A tryptophan sits on a strand of the target, beside a helix that offers an isoleucine flanked by two aspartates. This mix of greasy and charged surface belongs to a virulence factor domain-containing protein from Chloroflexota (possibly just one domain of it), and our binder is a nanobody.

Target: MATIRIMYWKEIPVQIQILDGPNSKSIQLDSRFQEGVDAIAMFDGSAGTDAYIDSWHWGKEQNITTNAETESKNLADQYNKNFPNDFVKRIRDLHRSGTRKPSPGAVDHWLN

Starting nanobody: QVQLVESGGGLVQAGGSLRLSCTASGRSVDDYLMAWFRQAPGKEREFLATVLPDSDLTYYMDSVKGRFTISRDKGKNTVYLQMDSLKPEDTAVYYCTALDADPDNTKYWGQGTQVTVSS

This is the structural model for those sequences.
């Protein structure tokens, strides 16, 4: 049985992984997500500290009901295409207002 | 659940290179987020570089970006830190870390290897 999960740094997605028994495959999201991690880590003081490494988490696993490669490519395309281009600014604004939730999936509603 | 042993440290002249190795036993290095840290005397421990589980995706701190390279050899169950263009400021004990990103973020540490860069 196959599952999909996303690797997040705090609330920022960076990588999708397909798990199928002993086999795994990963899809890296667009470089803008990694760049966003770097930017936010510098902004919130995580860079260069234990907090940086400690903030990497897998999100919830989801069971795959159809073709794993197709579902994972579609998911990656959804993030790459629809996740806001200004997400770094949005996270900084949330942080300054005290409403940031720096955890996996917290801003995934921005895909809509 | 995983034991980590660092090696490859030593004395090197400024501008020189070293390659550190971190060999794991118990579990595959590919299951973990693998990272390198360093600590100079009297200073706080500093994160340097990481490679994500099951991928070649890497992250570096600005202080080492372009000079240090983290890599993984799955067949030898080993993670490397290639250090080029070394400076006296790089003198420290270097530690390898394995992070289990799920569910409790347990970290495993090696005992460290000394790197000394002479001017």
């Amino acid at each position: 049985m196959a599952t999909i999960r996303i690797m997040y740094w705090k609330e920022i997605p960076v990588q999708i992984q397909i798990l199928d028994g002993p086999n795994s495959k990963s899809i890296q999201l667009d470089s803008r997500f990694q760049e966003g991690v770097d930017a936010i880590a510098m902004f919130d003081g995580s860079a260069g500290t234990d907090a940086y490494i400690d903030s990497w988490h897998w999100g919830k696993e989801q069971n795959i009901t159809t073709n794993a490669e197709t579902e994972s490519k579609n998911l990656a395309d959804q993030y790459n295409k629809n996740f806001p281009n200004d997400f770094v600014k949005r996270i900084r604004d949330l942080h300054r207002s005290g409403t940031r939730k720096p955890s996996p999936g917290a801003v995934d509603h921005w895909l809509n | 659940q995983v034991q980590l042993v660092e090696s490859g440290g030593g004395l090197v002249q400024a501008g020189g290179s070293l390659r550190l190795s971190c060999t794991a036993s118990g579990r595959s290095v590919d299951d973990y987020l693998m990272a390198w840290f360093r600590q100079a005397p009297g200073k706080e421990r500093e994160f340097l570089a990481t490679v994500l589980p099951d991928s070649d995706l890497t992250y570096y701190m600005d202080s080492v970006k372009g000079r240090f390279t983290i890599s993984r050899d799955k067949g030898k169950n080993t993670v490397y830190l290639q250090m080029d263009s070394l400076k006296p400021e790089d003198t420290a004990v270097y530690y390898c870390t394995a992070l289990d990103a799920d569910p409790d973020n347990t970290k495993y540490w090696g005992q460290g290897t000394q790197v000394t860069v002479s001017s």

Every structure here is computed, and each change in binding reflects how a prediction rates that variant's interface, with nothing measured. Numbering runs sequentially along each chain, without an antibody numbering scheme. Mutations are always in the binder, and each variant is built on and compared with the working design, the best so far.

Problem: Binder L33, in CDR1, rests against target I53 and W56. What does L33G do?

Solution: The variant ranks far worse, and the prediction cannot place it with confidence. Glycine has no side chain, so it probably leaves a hole over these two hydrophobic residues.

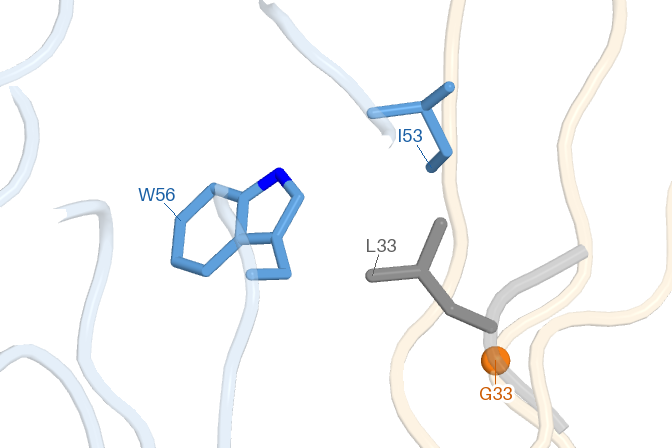
L33G beside target I53 and W56, with the old side chain in gray, the new in orange and the target in blue. Only one of the repeated predictions is pictured each time, with dashes for its possible hydrogen bonds; the text goes by what most predictions agree on, which may be fewer bonds.

Problem: Binder T58, in CDR2, hydrogen bonds to target Q34 through its backbone. How does T58W fare?

Solution: It ranks worse. The tryptophan finds no lasting partner, and although binder S55 gains a bond to target Q28, binder D54 loses bonds to target Q17 and S26. The bulky ring may unsettle the loop.

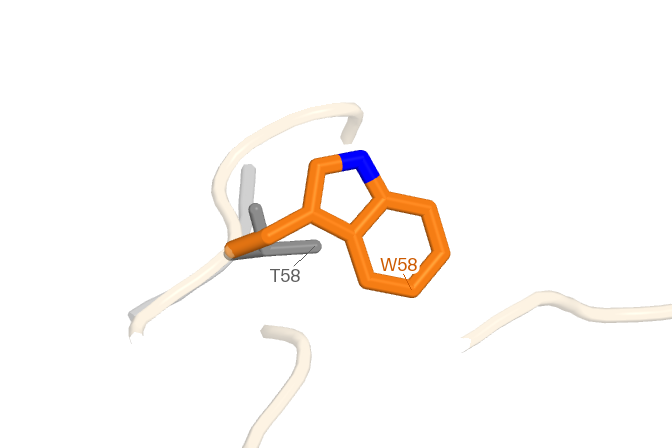
T58W, with no target residue near enough to draw.

Problem: Binder P53, in CDR2, lies against target M7 and W58, and its backbone bonds to target Q15. What happens with P53N?

Solution: The ranking is far worse. Asparagine keeps only the W58 contact, and neighboring binder D54 loses its backbone bond to target S26. Proline's rigid ring likely holds this stretch in shape.

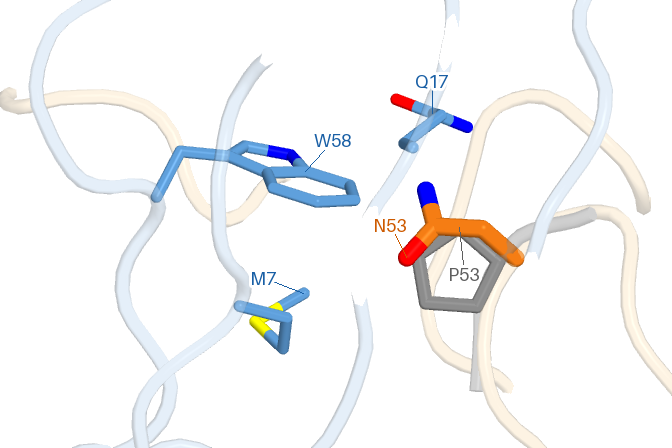
P53N with target M7, Q17 and W58.

Problem: In CDR3, binder A101 and N105 both touch target H57, and N105 hydrogen bonds to it and to the backbone of target D54. What if A101T and N105Y join P53Y, at the proline facing target M7?

Solution: Together they rank far worse, with no reliable binding arrangement. The blame cannot be divided among the three.

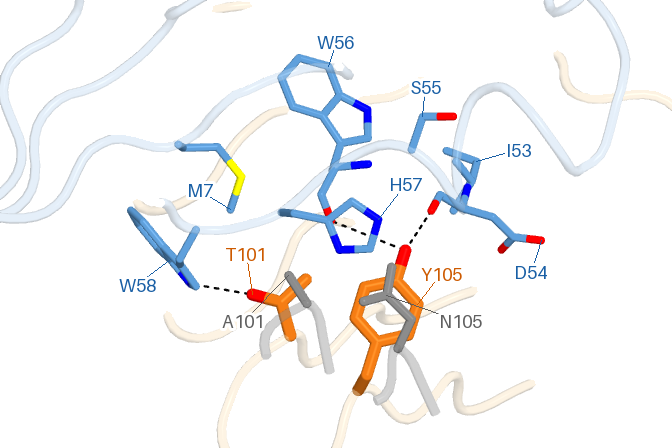
N105Y and A101T near target M7, D54, W56, H57 and W58.

Problem: Binder A35 touches target I53, binder D54 bonds to target Q17, S24 and S26, and binder T58 bonds to target Q34. What comes of combining A35Q, D54S and T58A?

Solution: This variant ranks far worse and has no trustworthy pose. Glutamine might crowd I53, but the mutations are not separated.

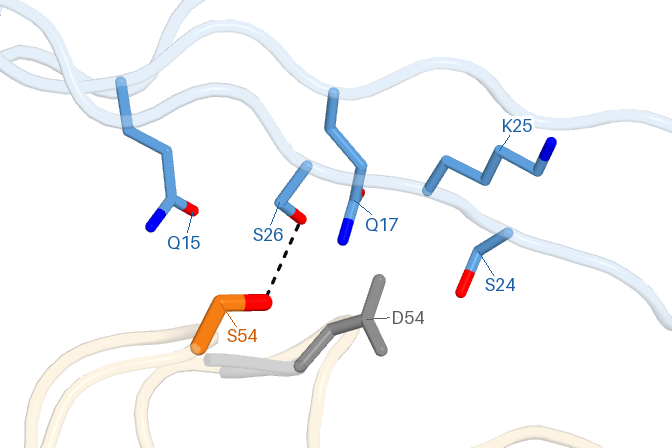
D54S with target Q15, Q17, S24 and S26.

Problem: Binder A101 touches only target H57. What does A101M do on its own?

Solution: It ranks better and becomes the working design. Methionine reaches target M7, W56, H57 and W58. Its flexible, nonpolar chain seems to fill space that alanine leaves empty, outweighing the contacts lost between binder P53 and target W58 and between binder N105 and target H57.

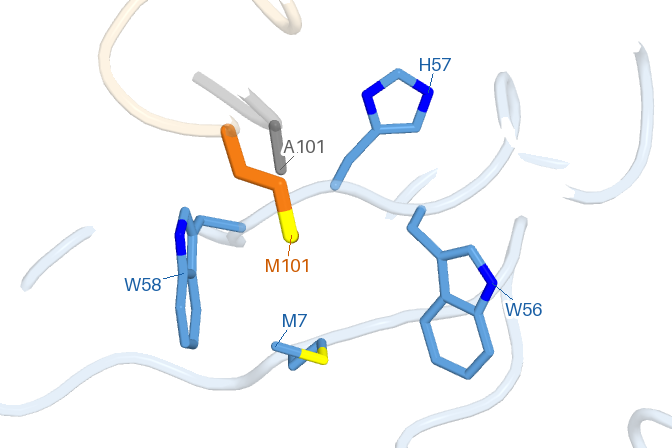
A101M with target M7, W56, H57 and W58.

Problem: Binder P53 now touches target M7 and keeps its backbone bond to target Q15. How does P53Y fare alone?

Solution: Tyrosine ranks worse. It still meets M7, but the Q15 bond disappears. Both replacements for proline lose that bond, which suggests that backbone shape matters here.

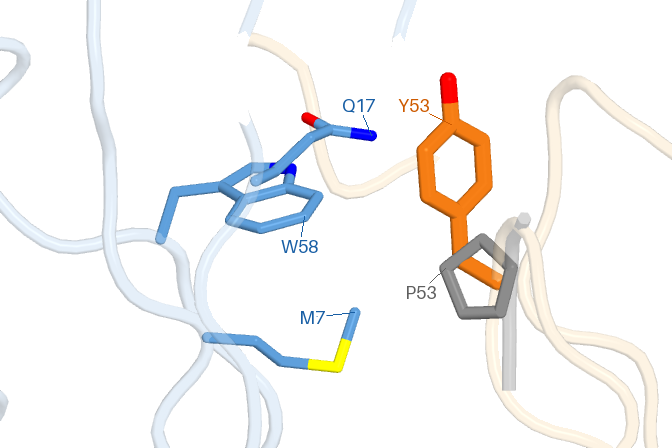
P53Y with target M7, Q17 and W58.

Problem: In the working design, binder D102 in CDR3 forms a salt bridge with target R5. What is the effect of D102Y?

Solution: The result ranks worse. Tyrosine makes no consistent contact, and binder D54 loses a bond to target S26. Giving up a charge pair for nothing is the likely cost.

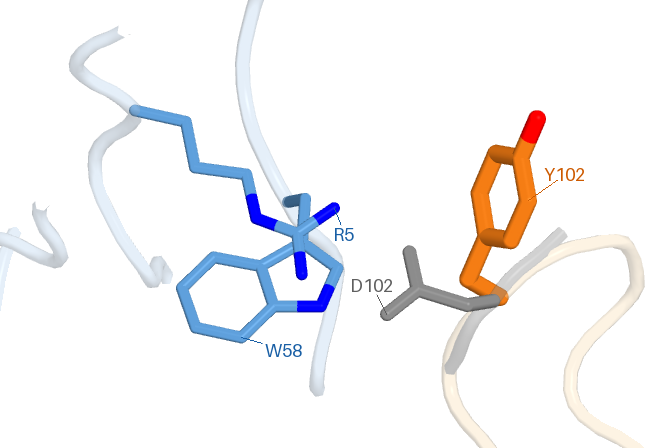
D102Y with target R5 and W58.

Problem: Binder Y59, in CDR2, lies against target Q34, V37, D38 and Y52. What does Y59R bring?

Solution: Arginine ranks better and joins the working design. It stays against Q34, hydrogen bonds to it and forms a salt bridge with D38. Binder M61 also gains contact with target Y52, while binder T58 loses its Q34 bond. A long, positive side chain appears to suit this acidic helix.

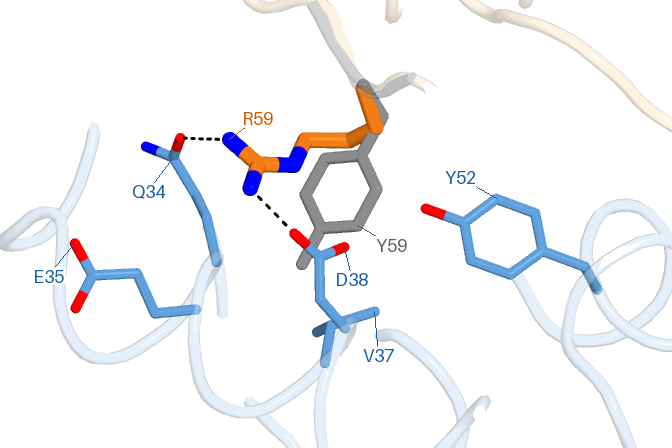
Y59R with target Q34, V37, D38 and Y52.

Problem: Binder K107, in CDR3, makes salt bridges with target D50 and D54. Where does K107H land?

Solution: It ranks far worse. Histidine manages one hydrogen bond to target D54, and binder N105 loses its bond to target H57. Shorter and mostly uncharged, histidine is probably a poor match for two aspartates.

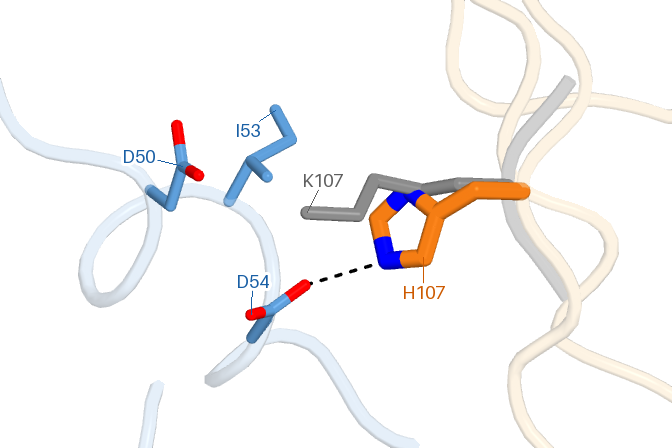
K107H with target D50, I53 and D54.

Problem: Binder M101 nestles among target M7, W56, H57 and W58. What about M101H?

Solution: Histidine ranks far worse here. It keeps three of those partners and bonds to the W56 backbone, but binder N105 loses its own bond to that backbone, and binder L52 and M61 lose packing. A rigid, polar ring may fit this spot less comfortably than methionine.

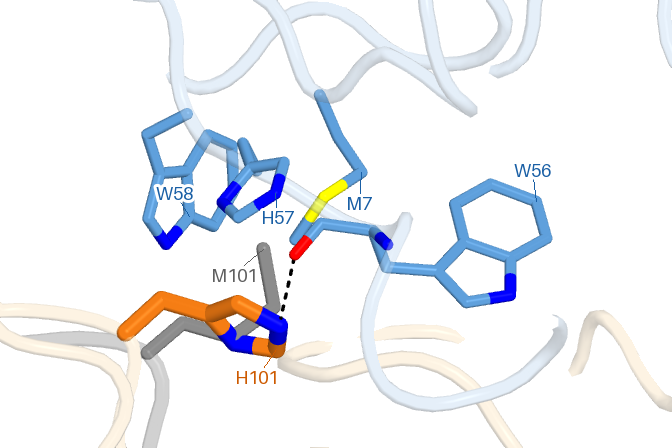
M101H with target M7, W56, H57 and W58.

Problem: Binder K107 pairs with target D50 and D54. How does K107R, which preserves the charge, compare?

Solution: The variant ranks worse. Arginine keeps both salt bridges and adds packing against D50, while far away binder D54 loses its packing on target S24. The contacts offer no clear explanation.

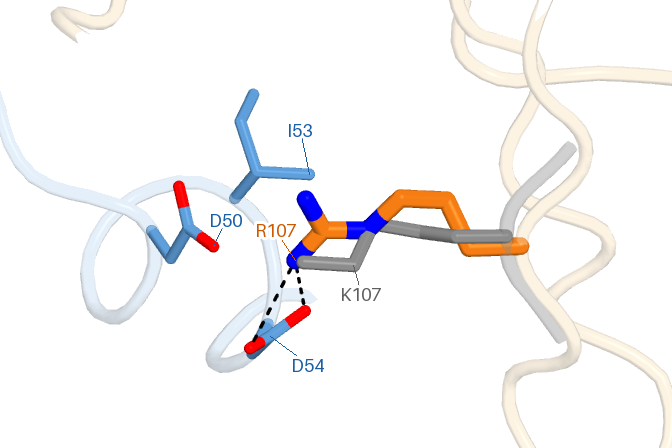
K107R with target D50, I53 and D54.

Problem: Binder T50 only grazes target Y52 and I53, while binder R59 pairs with target D38 and binder K107 with target D50 and D54. What do T50V, R59Y and K107Y do together?

Solution: They rank far worse. Valine meets I53 and both tyrosines find packing, but the salt bridges at 59 and 107 vanish. In the binder's framework, F37 loses target D50 and F47 loses target G48. The missing charges plausibly contribute, though no mutation is isolated.

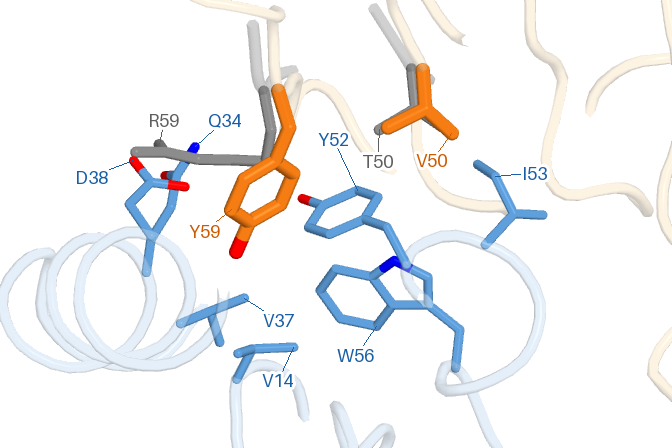
R59Y and T50V with target Q34, D38, Y52, I53 and W56.

Problem: Binder L57, in CDR2, leans on target Q28 and Q34. What does L57N change?

Solution: The ranking is about the same, so the working design keeps leucine. Asparagine still touches Q28 and hydrogen bonds to target Q15, apparently an even trade among these polar neighbors.

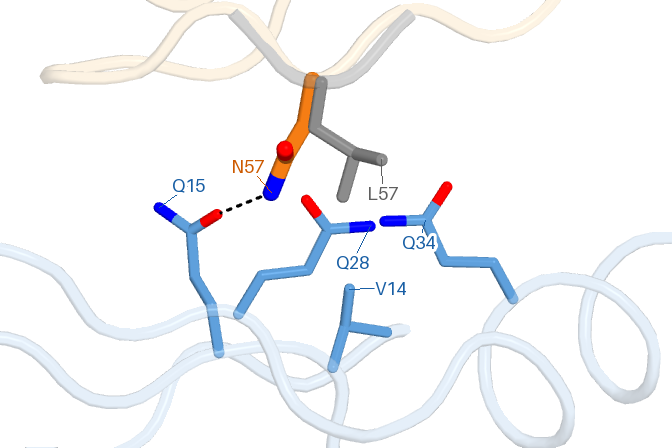
L57N with target V14, Q15, Q28 and Q34.

Problem: Binder L52 touches target M7 and W56, binder L99 touches target I53, and binder M101 spans target M7 and W56 through W58. How do L52Y, L99I and M101I fare together?

Solution: The combination ranks far worse. All three keep their partners, yet binder F37, D54 and R59 lose contacts with target D50, Q17 and Q34, respectively. The altered shapes may shift how the nanobody sits, but no single culprit emerges.

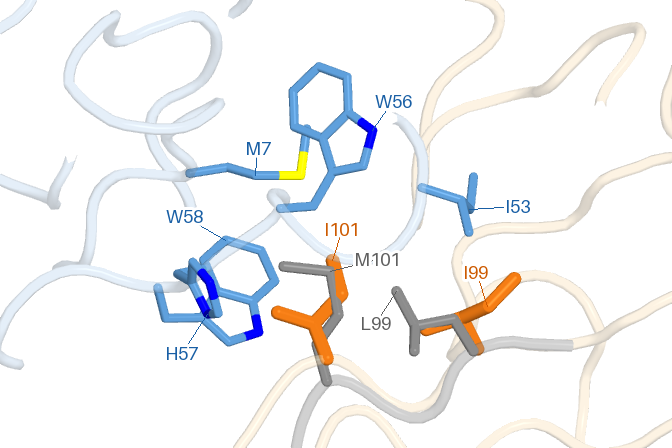
M101I and L99I with target M7, I53, W56, H57 and W58.

Problem: Binder D54, in CDR2, hydrogen bonds to target Q17, S24 and S26. What follows from D54N?

Solution: It ranks about level and is not carried forward. Asparagine merely brushes those residues, and binder P53 loses its bond to target Q15. The aspartate's network may be worth less than it looks.

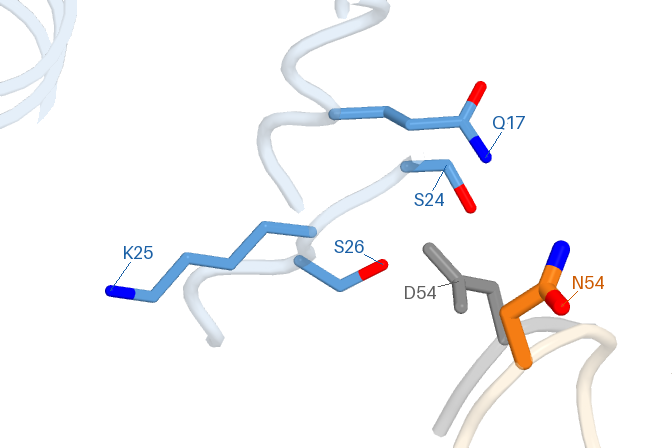
D54N with target Q17, S24, K25 and S26.

Problem: Binder S55 bonds to target Q15, binder L57 touches target Q28 and Q34, and binder R59 pairs with target D38. What is the verdict on S55D, L57F and R59V?

Solution: This trio ranks worse. Aspartate finds no stable partner, phenylalanine keeps leucine's contacts, and valine touches target Q34 and Y52 without a salt bridge. Binder P53 and D54 also lose their backbone bonds. Any of these losses could contribute.

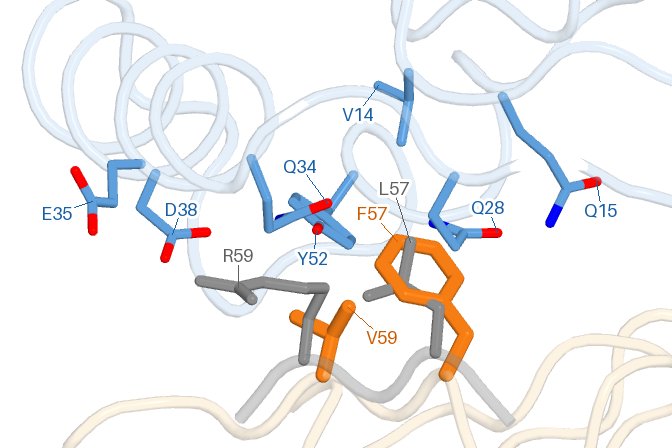
R59V and L57F with target Q28, Q34, D38 and Y52.

Problem: Binder N105 hydrogen bonds to target H57 and the backbone of target W56. What does N105S do?

Solution: Serine ranks worse. It keeps the H57 bond but loses the backbone one, perhaps for lack of reach. Binder P53 also lets go of target Q15, and binder M61 of target Y52.

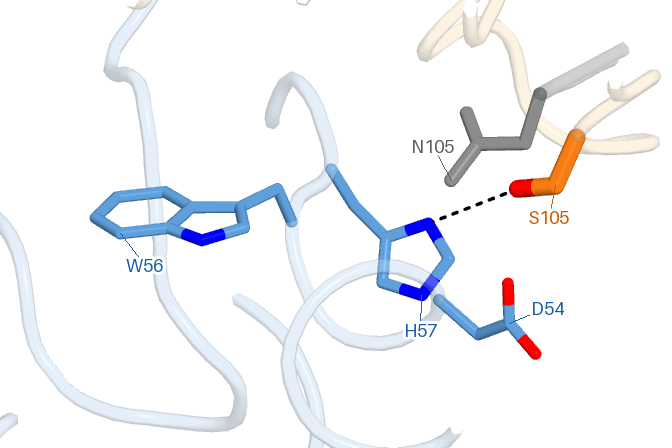
N105S with target D54, W56 and H57.

Problem: Binder D54 bonds to target Q17, S24 and S26, binder L57 touches target Q28 and Q34, and binder N105 bonds to target W56 and H57. How do D54L, L57N and N105Y rank together?

Solution: They rank better, and all three enter the working design. Leucine lies against Q17 and S24 and keeps the backbone bond to S26. Asparagine bonds to Q28 and Q34, while tyrosine rests on H57 and bonds to the backbone of target W58. Binder K107 gives up its salt bridge with target D50. L57N alone made little difference, so the gain may come from the other two or from the combination.

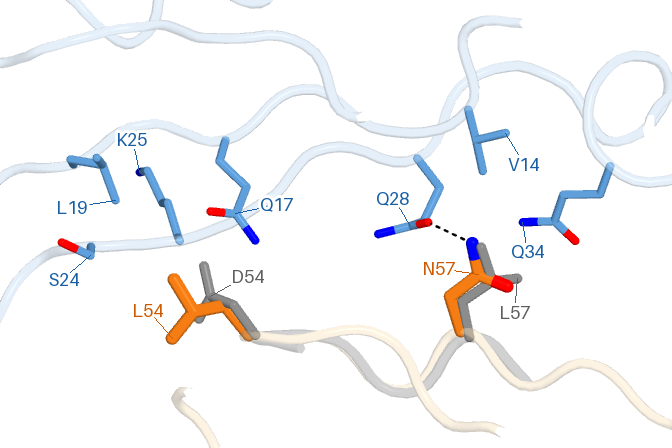
D54L and L57N with target Q17, S24, Q28 and Q34.

This variant is the best overall. Carrying D54L, L57N, Y59R, A101M and N105Y, it ranks far better than the start, and its interface is predicted with confidence.

Final nanobody: QVQLVESGGGLVQAGGSLRLSCTASGRSVDDYLMAWFRQAPGKEREFLATVLPLSDNTRYMDSVKGRFTISRDKGKNTVYLQMDSLKPEDTAVYYCTALDMDPDYTKYWGQGTQVTVSS

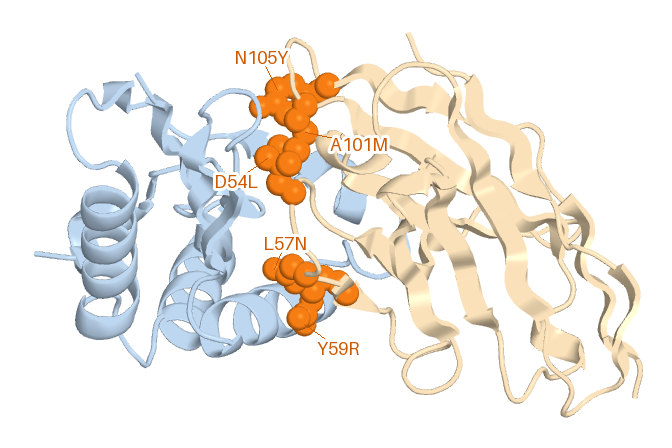
The final complex, with the target in pale blue, the binder in pale orange and the changed side chains as orange spheres.

So what does this target want? The predictions favor nonpolar cover over target I53 and W56, supplied by binder L33 with help from A35, F37, F47, L52 and L99. At binder position 101 they prefer methionine, stretching across target M7 and W56 through W58, to alanine or histidine.

Around that core, they favor matched charges: binder R59 for target D38, binder D102 for target R5, and binder K107 for target D54, where even arginine ranks worse. Binder R45 pairs with target D50 at both start and finish, though it is never tested.

In CDR2, the predictions favor proline at 53, while 54 and 57 accept both polar and nonpolar side chains. Binder position 105 seems to need enough reach to bond to the target's strand backbone, as asparagine and tyrosine do. The changes to avoid are emptying position 33, replacing the proline, putting tryptophan at 58 and trading the salt bridges at 59, 102 or 107 for neutral rings.